The target was the co-chaperone DjlA N-terminal domain-containing protein from Winogradskyella.

Target sequence: MTVALLQHISYLFYAIAKADNTLSMDEYRSLTEILKRHWTSLDEEQIEVITTQFNALQKANRSPESCFDAFIAYVHQHPEEFTKALRTLLLRSANKIAYAFAKMSKNELHYIAKLSLEFKKINT

Starting binder sequence: NKDEKENKELAKLLKLFVKENDFSKKDRKIALKAIKVIDDNSPKPKKGYRKIREVFDRYLEKQQ

All structures and outcomes here were computed predictions, and none was measured in a laboratory.

## Design 1: binder positions 7 and 61

The pair p.Asn7Gln + p.Glu61Asp was expected to weaken the complex, so the starting binder remained the parent. Asn7 had grazed target Lys106, whereas Gln7 found no lasting partner. Asp61 kept the salt bridge to target Lys96 and added one to Arg92, but binder Arg53 lost its bridge to target Glu108. The new charge pair apparently did not offset the losses.

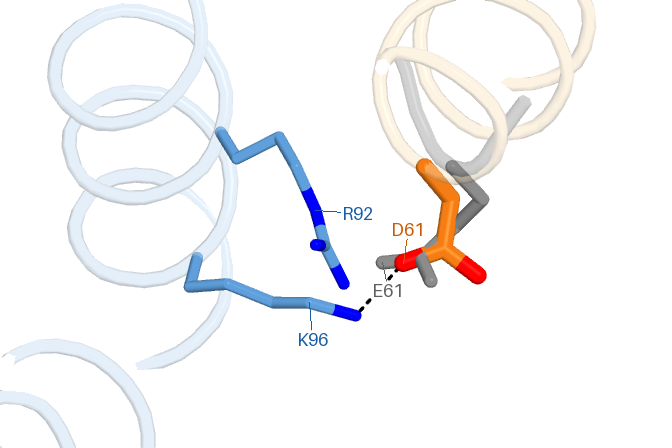
The p.Glu61Asp site with target Arg92 and Lys96, showing the old side chain in gray, the new one in orange and target residues in blue. The close-ups each come from a single predicted structure, whose polar contacts are dashed; the description keeps to bonds found in a majority of the models.

## Design 2: binder positions 16 and 57

The computed verdict on p.Leu16Ser + p.Asp57Glu was probably no real difference in affinity, and neither mutation was kept. Ser16 still lay against target Leu117, suggesting that a large hydrophobic side chain was dispensable there. The longer Glu57 traded a hydrogen bond to target Asn95 for faint contact with Asn95 and Tyr99.

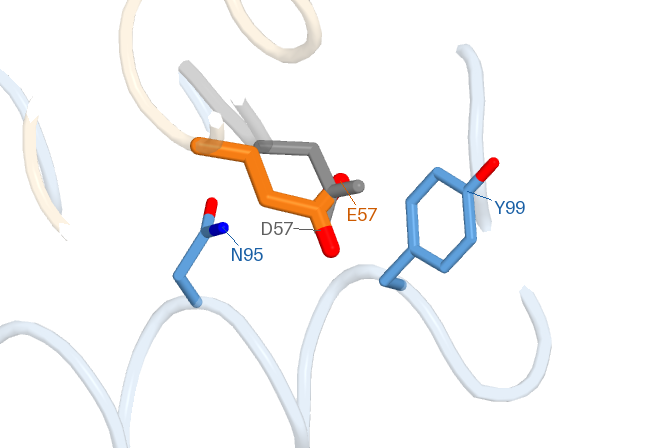
The p.Asp57Glu mutation beside target Asn95 and Tyr99.

## Design 3: binder positions 6 and 13

Together, p.Glu6Leu + p.Leu13Tyr pushed predicted binding sharply downward. In the parent's first helix, Glu6 formed a salt bridge with target Lys106, and Leu13 nestled among target His110, Ala113, Lys114 and Leu117. The variant could not be placed reliably, so a lost charge pair and crowding by tyrosine were only possible explanations.

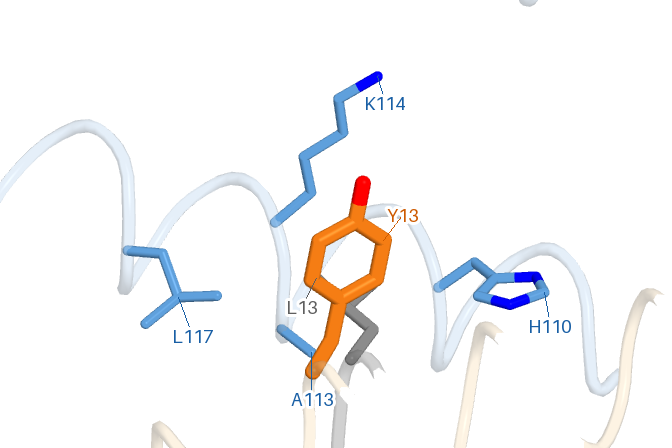
The p.Leu13Tyr mutation with target His110, Ala113, Lys114 and Leu117.

## Design 4: binder positions 53 and 60

The model's output for p.Arg53Tyr + p.Leu60Asp was impaired binding. Tyr53 gave up the salt bridge to target Glu108 but packed against Ala98, Met104 and Leu109 and hydrogen-bonded to the backbone of Ser105 and Leu109. Asp60 touched target Arg92 in place of Leu91 and Asn95. Removing a hydrophobic partner from Leu91 may have been costly, though the mutations were not separated.

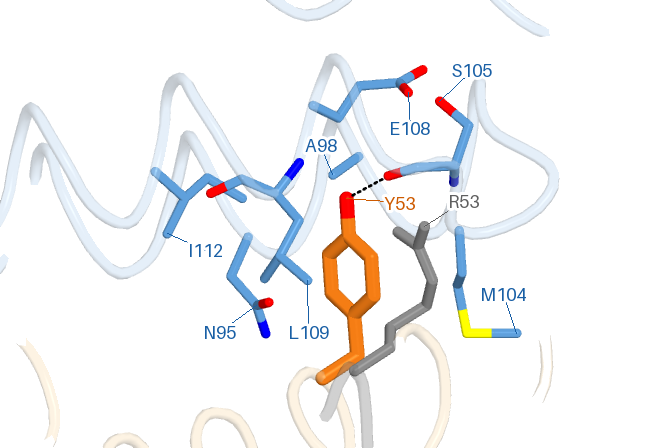
The p.Arg53Tyr mutation among target Ala98, Met104, Ser105, Glu108 and Leu109.

## Design 5: binder positions 52 and 60

The p.Ile52Asp + p.Leu60Ile variant, modelled with the target, seemed a far weaker binder. Ile52 had rested on target Leu109, and Leu60 on target Leu91 and Asn95. No trustworthy arrangement emerged for the variant. Burying a carboxylate against leucine would be unfavorable, which made Asp52 the likelier but unproven cause.

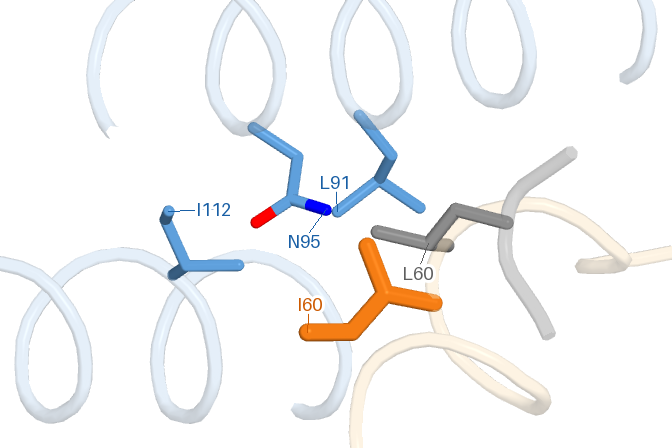
The p.Leu60Ile mutation near target Leu91, Asn95 and Ile112.

## Design 6: binder positions 7 and 61

The combination p.Asn7Trp + p.Glu61Asp was expected to leave the complex essentially unchanged, and it was not adopted. Trp7 leaned on target Lys106, which asparagine had only brushed, while Asp61 preserved the bridge to target Lys96. Since design 1 also carried Asp61, tryptophan appeared to suit position 7 better than glutamine in that setting.

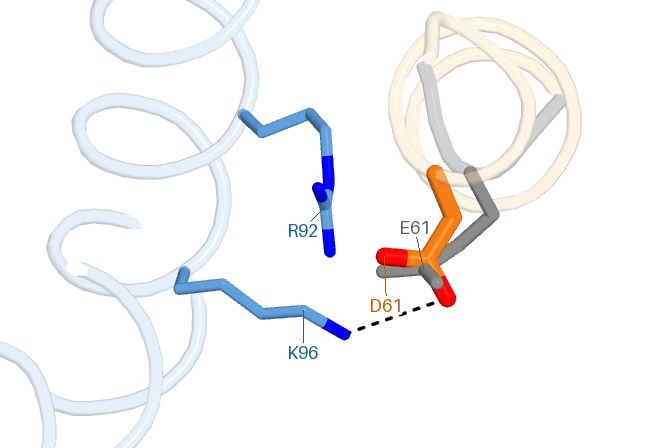
The p.Glu61Asp mutation alongside target Arg92 and Lys96.

## Design 7: binder positions 52 and 57

The prediction for p.Ile52Leu + p.Asp57Lys read as a probable loss in affinity. Leu52 still met target Leu109, but Lys57 lay against target Tyr99 and no longer hydrogen-bonded to Asn95. Binder Asp3 also lost its bridge to target Lys106. Either altered branching at 52 or a positive charge near target Lys96 could have contributed.

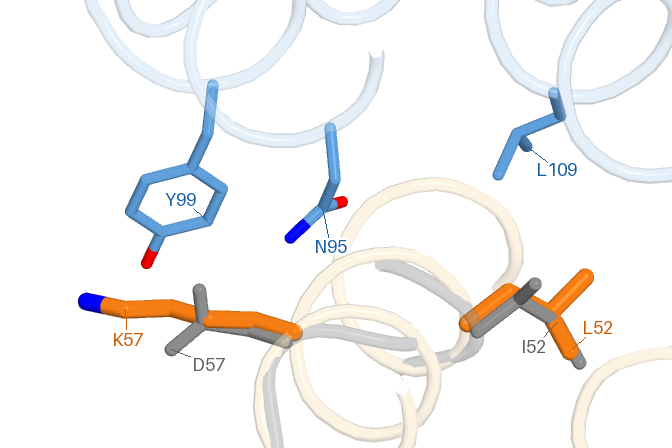
The p.Ile52Leu + p.Asp57Lys mutations with target Asn95, Tyr99 and Leu109.

## Design 8: binder positions 16 and 52

In the model, p.Leu16Met + p.Ile52Trp drove binding steeply down. Met16 retained contact with target Leu117, but Trp52 scarcely reached target Leu109, where isoleucine had packed. Binder Leu13, Phe17 and Glu20 lost contact with target His110, Ala113 and Leu117, respectively. The bulky indole may have disturbed how the binder's helices sat on the target.

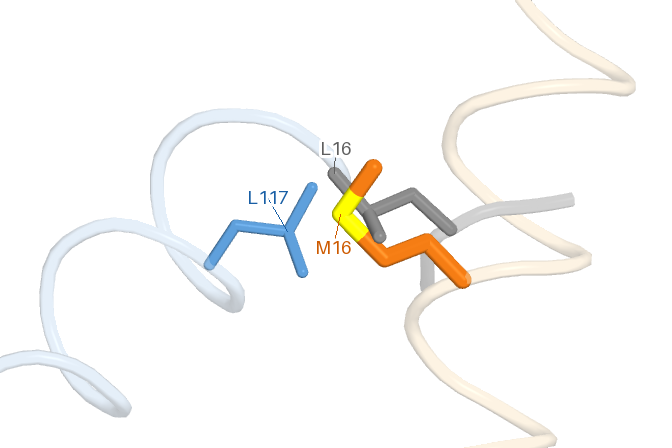
The p.Leu16Met mutation next to target Leu117.

## Design 9: binder positions 20 and 49

For p.Glu20Gln + p.Tyr49Met, the model returned poorer binding. Gln20 kept target Leu117 and a backbone hydrogen bond with Lys120 but stopped packing against that lysine. Met49 preserved the tyrosine's contacts with target Lys106 and Leu109 and added Met104. Loss of either the acidic charge or the rigid ring might have outweighed that addition.

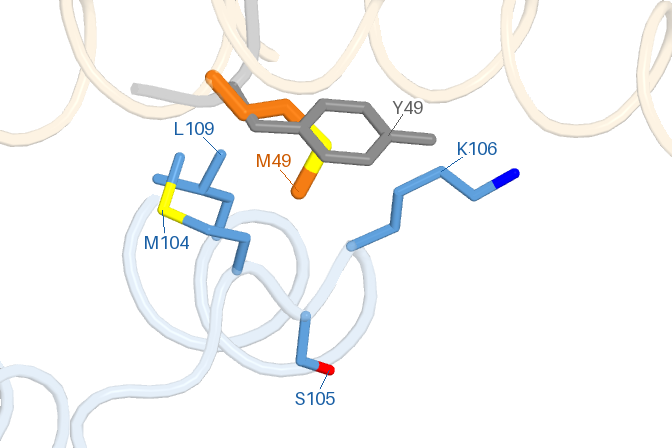
The p.Tyr49Met mutation with target Met104, Ser105, Lys106 and Leu109.

## Design 10: binder positions 3 and 46

Introducing p.Asp3Gln + p.Lys46Val was expected to weaken the complex. Neutral Gln3 only skimmed target Lys106, with which aspartate had formed a salt bridge. The short Val46 lost lysine's contact with target Met104. Each mutation removed an interaction, so charge, reach or both could have mattered.

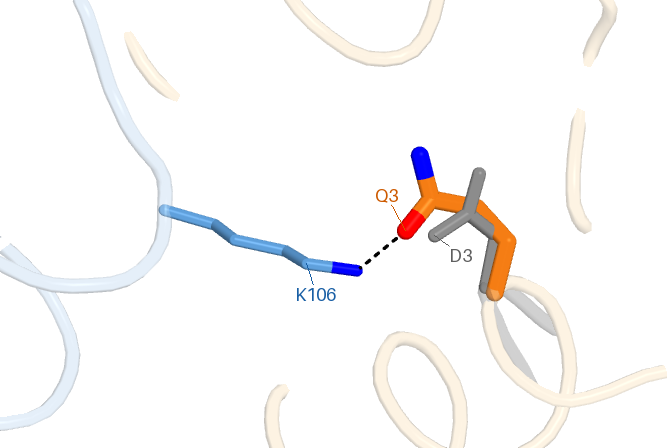
The p.Asp3Gln mutation beside target Lys106.

## Design 11: binder positions 49 and 57

The computed reading of p.Tyr49Ser + p.Asp57Ser was probably a large loss in affinity. Ser49 made only glancing contacts where tyrosine had packed against target Lys106 and Leu109, and binder Asp3 and Glu6 lost their bridges to Lys106. Ser57 preserved the hydrogen bond to target Asn95, so the missing ring seemed the more plausible cause.

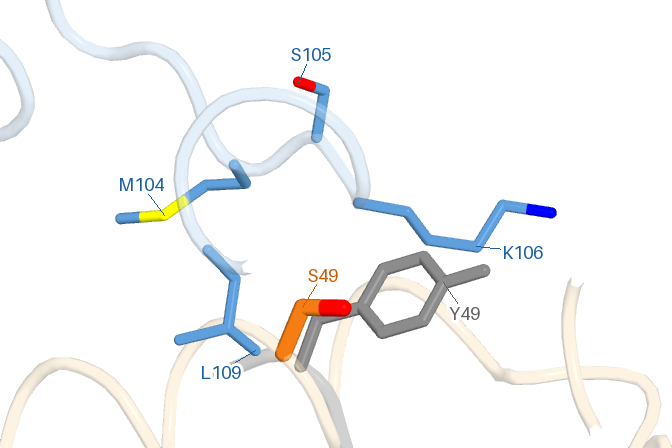
The p.Tyr49Ser mutation facing target Met104, Ser105, Lys106 and Leu109.

## Design 12: binder positions 7 and 49

Combining p.Asn7Ser + p.Tyr49His sent predicted binding far lower. Ser7 lost a marginal contact with target Lys106, while His49 packed against target Lys106 and Leu109 as tyrosine had. These contacts did not explain so large a drop, although histidine's smaller, more polar ring may have covered that surface less well.

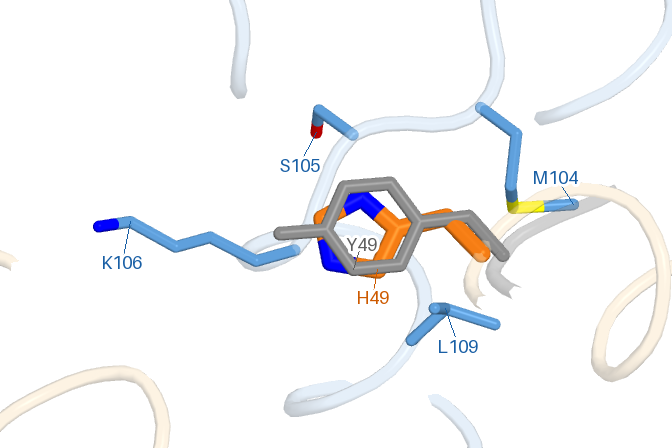
The p.Tyr49His mutation near target Met104, Ser105, Lys106 and Leu109.

## Design 13: binder positions 54 and 55

The model's output for p.Glu54Asp + p.Val55Ala was improved binding, and this design replaced the starting binder as the parent. Neither position had steadily engaged the target. Asp54 now made backbone and side-chain hydrogen bonds with target Tyr99, while Ala55 stayed out of contact. Binder Leu14, Tyr49 and Phe56 gained contacts with target Leu109, Ser105 and Leu91, respectively, though some first-helix contacts lapsed. The shorter acid plausibly fitted Tyr99 better, but Ala55 could also have helped the helices settle.

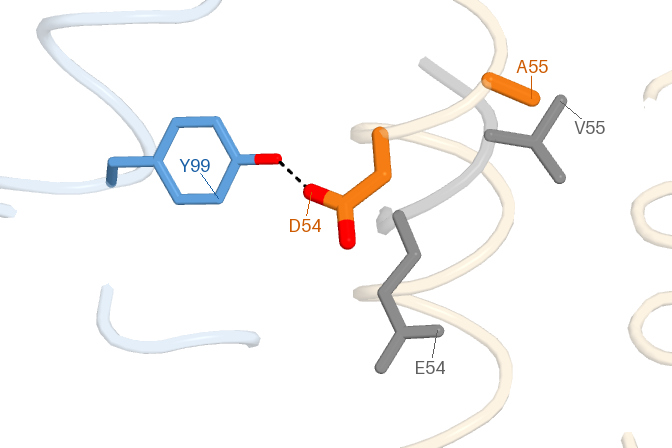
The p.Glu54Asp + p.Val55Ala mutations with target Tyr99.

## Design 14: binder positions 20 and 56

Modelled in complex, the p.Glu20Asp + p.Phe56Leu variant appeared to bind much more weakly than the new parent. Asp20 touched target Lys120 in place of Leu117. Phe56 had packed against target Leu91 and Ile112, whereas Leu56 merely grazed Asn95 and Ile112. Both smaller side chains withdrew from hydrophobic surface, which probably contributed.

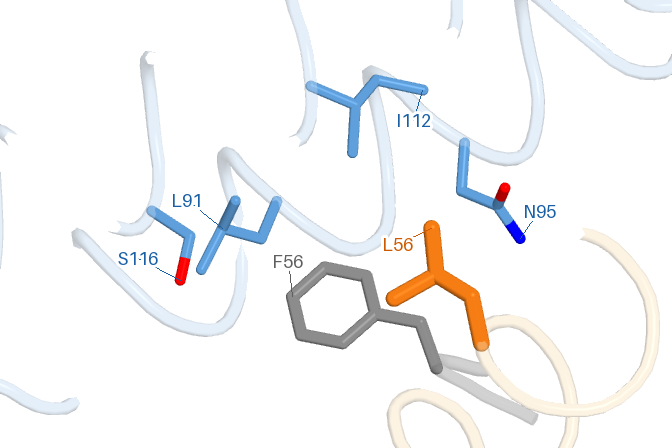
The p.Phe56Leu mutation among target Leu91, Asn95, Ile112 and Ser116.

## Design 15: binder positions 39 and 53

The pair p.Asp39Gly + p.Arg53Phe was expected to strengthen the complex and was carried forward. Position 39, in the second helix, had no stable target contact before or after. Phe53 surrendered arginine's bridge to target Glu108 but spread across Ala98, Met104, Glu108, Leu109 and Ile112, and added a backbone hydrogen bond with Tyr99. This largely nonpolar patch seemed to favor a ring over a charge.

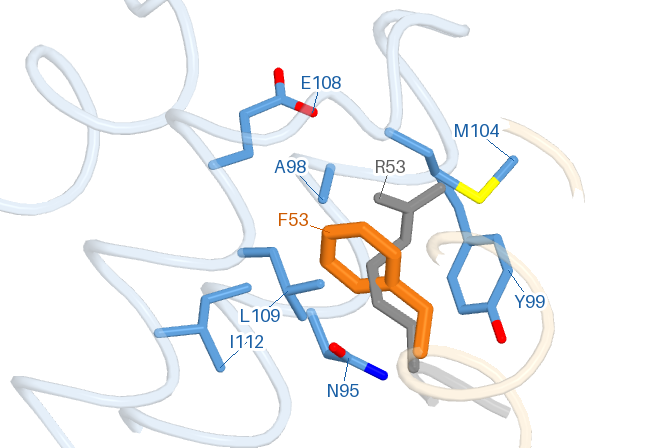
The p.Arg53Phe mutation with target Ala98, Tyr99, Met104, Glu108, Leu109 and Ile112.

## Design 16: binder positions 17 and 39

The prediction for p.Phe17Met + p.Gly39Asp was a probable gain in affinity, making this the parent. Met17 contacted target Ala113 and Ser116 as phenylalanine had, and binder Leu10 regained target Leu109. The restored Asp39 remained off the interface. Flexible methionine may have eased the fit, or replacing glycine may have steadied the second helix. Either way, the previous gain did not appear to require keeping Gly39.

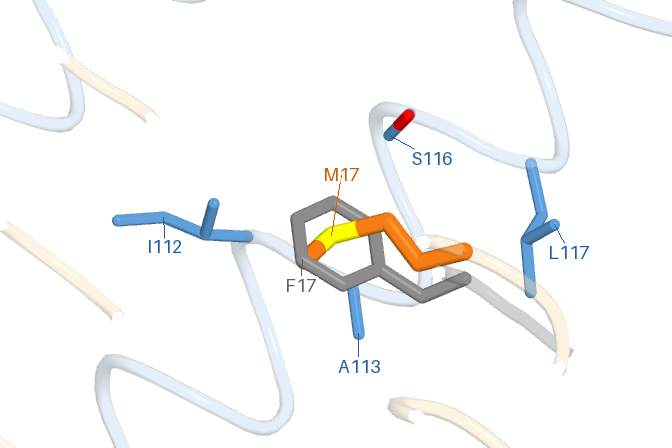
The p.Phe17Met mutation beside target Ile112, Ala113, Ser116 and Leu117.

## Design 17: binder positions 20 and 53

Taken together, p.Glu20Asp + p.Phe53Tyr moved modelled binding downward. Asp20 again left target Leu117 for Lys120. Tyr53 hydrogen-bonded to the backbone of target Ser105 and Leu109 but lost Tyr99 and Glu108, and binder Asp54 lost its backbone bond with Tyr99. Accommodating the hydroxyl may have shifted the ring, although Asp20 could equally have been responsible.

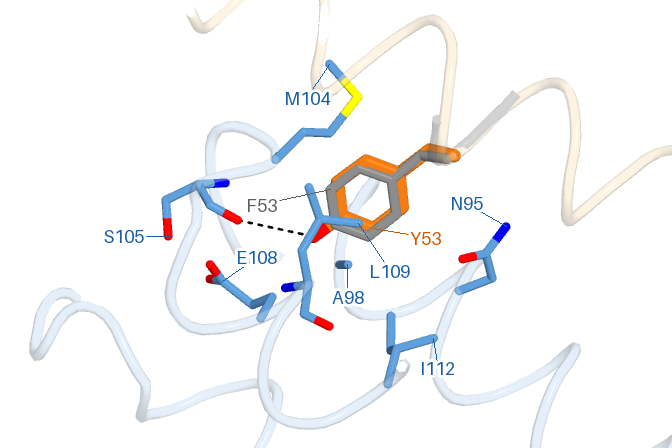
The p.Phe53Tyr mutation among target Ala98, Met104, Ser105, Glu108, Leu109 and Ile112.

## Design 18: binder positions 6 and 60

For p.Glu6Arg + p.Leu60Arg, the model reported severely impaired binding. Arg6 exchanged the salt bridge with target Lys106 for a hydrogen bond to Asn107. Arg60 still lay against target Leu91 and Arg92, but binder Gln64 lost its hydrogen bond to Arg92. Both mutations put positive charge near basic target residues, suggesting repulsion.

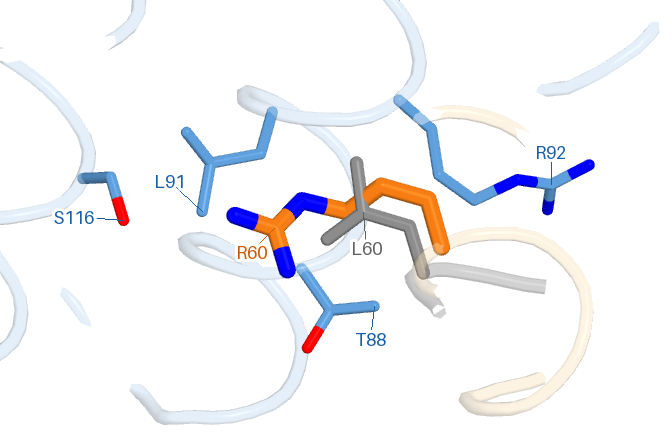
The p.Leu60Arg mutation with target Thr88, Leu91, Arg92 and Ser116.

## Design 19: binder positions 57 and 64

The modelled p.Asp57Ile + p.Gln64Asn variant looked like a weaker binder, and the parent stood. Ile57 packed against target Asn95 and Tyr99 but forfeited the parent's salt bridge to Lys96. The shorter Asn64 no longer held target Arg92, and binder Phe53 lost its backbone bonds with target Asn95 and Tyr99. The added packing apparently did not replace these polar links.

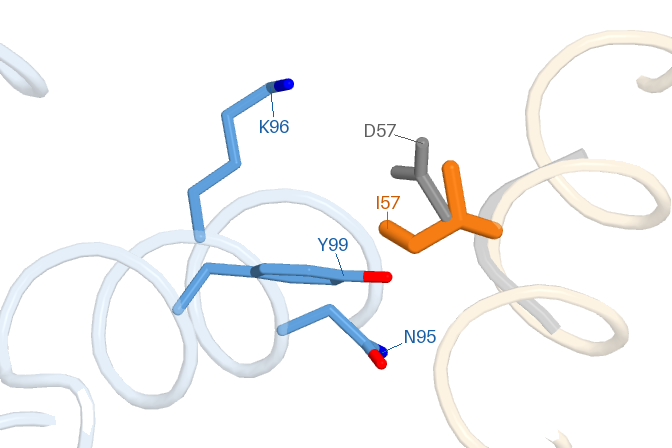
The p.Asp57Ile mutation near target Asn95, Lys96 and Tyr99.

## The resulting binder and the target's preferences

Design 16 was the best overall, carrying p.Phe17Met + p.Arg53Phe + p.Glu54Asp + p.Val55Ala. It was predicted to bind far better than the starting binder, with a confidently modelled interface.

Final binder sequence: NKDEKENKELAKLLKLMVKENDFSKKDRKIALKAIKVIDDNSPKPKKGYRKIFDAFDRYLEKQQ

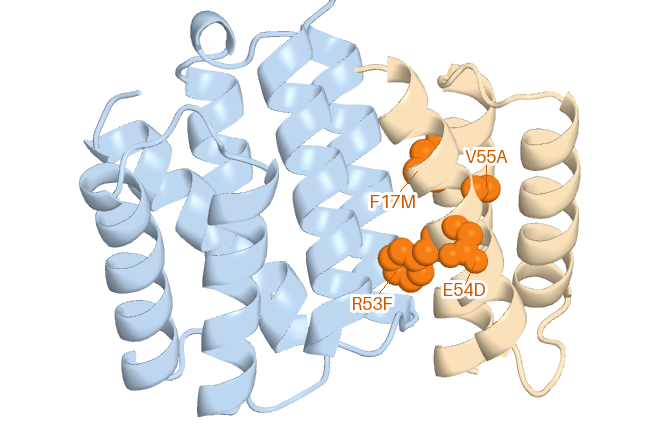
The whole final complex, with the target in pale blue, the binder in pale orange and side chains that differ from the start as orange spheres.

The predictions favored a hydrophobic center built from the binder's first and third helices. Leu10, Leu13, Leu14 and Met17 followed the target helix from Leu109 to Leu117. On the third helix, the preferred set was tyrosine at 49 and isoleucine at 52 against target Leu109, phenylalanine at 53 across the Ala98, Met104 and Ile112 patch, and phenylalanine at 56 and leucine at 60 against Leu91.

Around that center, they favored acidic or polar side chains of suitable reach: binder Glu6 for target Lys106, Asp54 for Tyr99, Asp57 for Lys96, Asn21 for Ser116 and Gln64 for Arg92, with glutamate retained at binder position 20.

Because mutations came in pairs, individual preferences remained inferences. With that caveat, the predictions argued against positive charge at binder positions 6, 57 and 60, smaller side chains at 49 and 56, large aromatics at 13 and 52, and aspartate at the hydrophobic positions 52 and 60.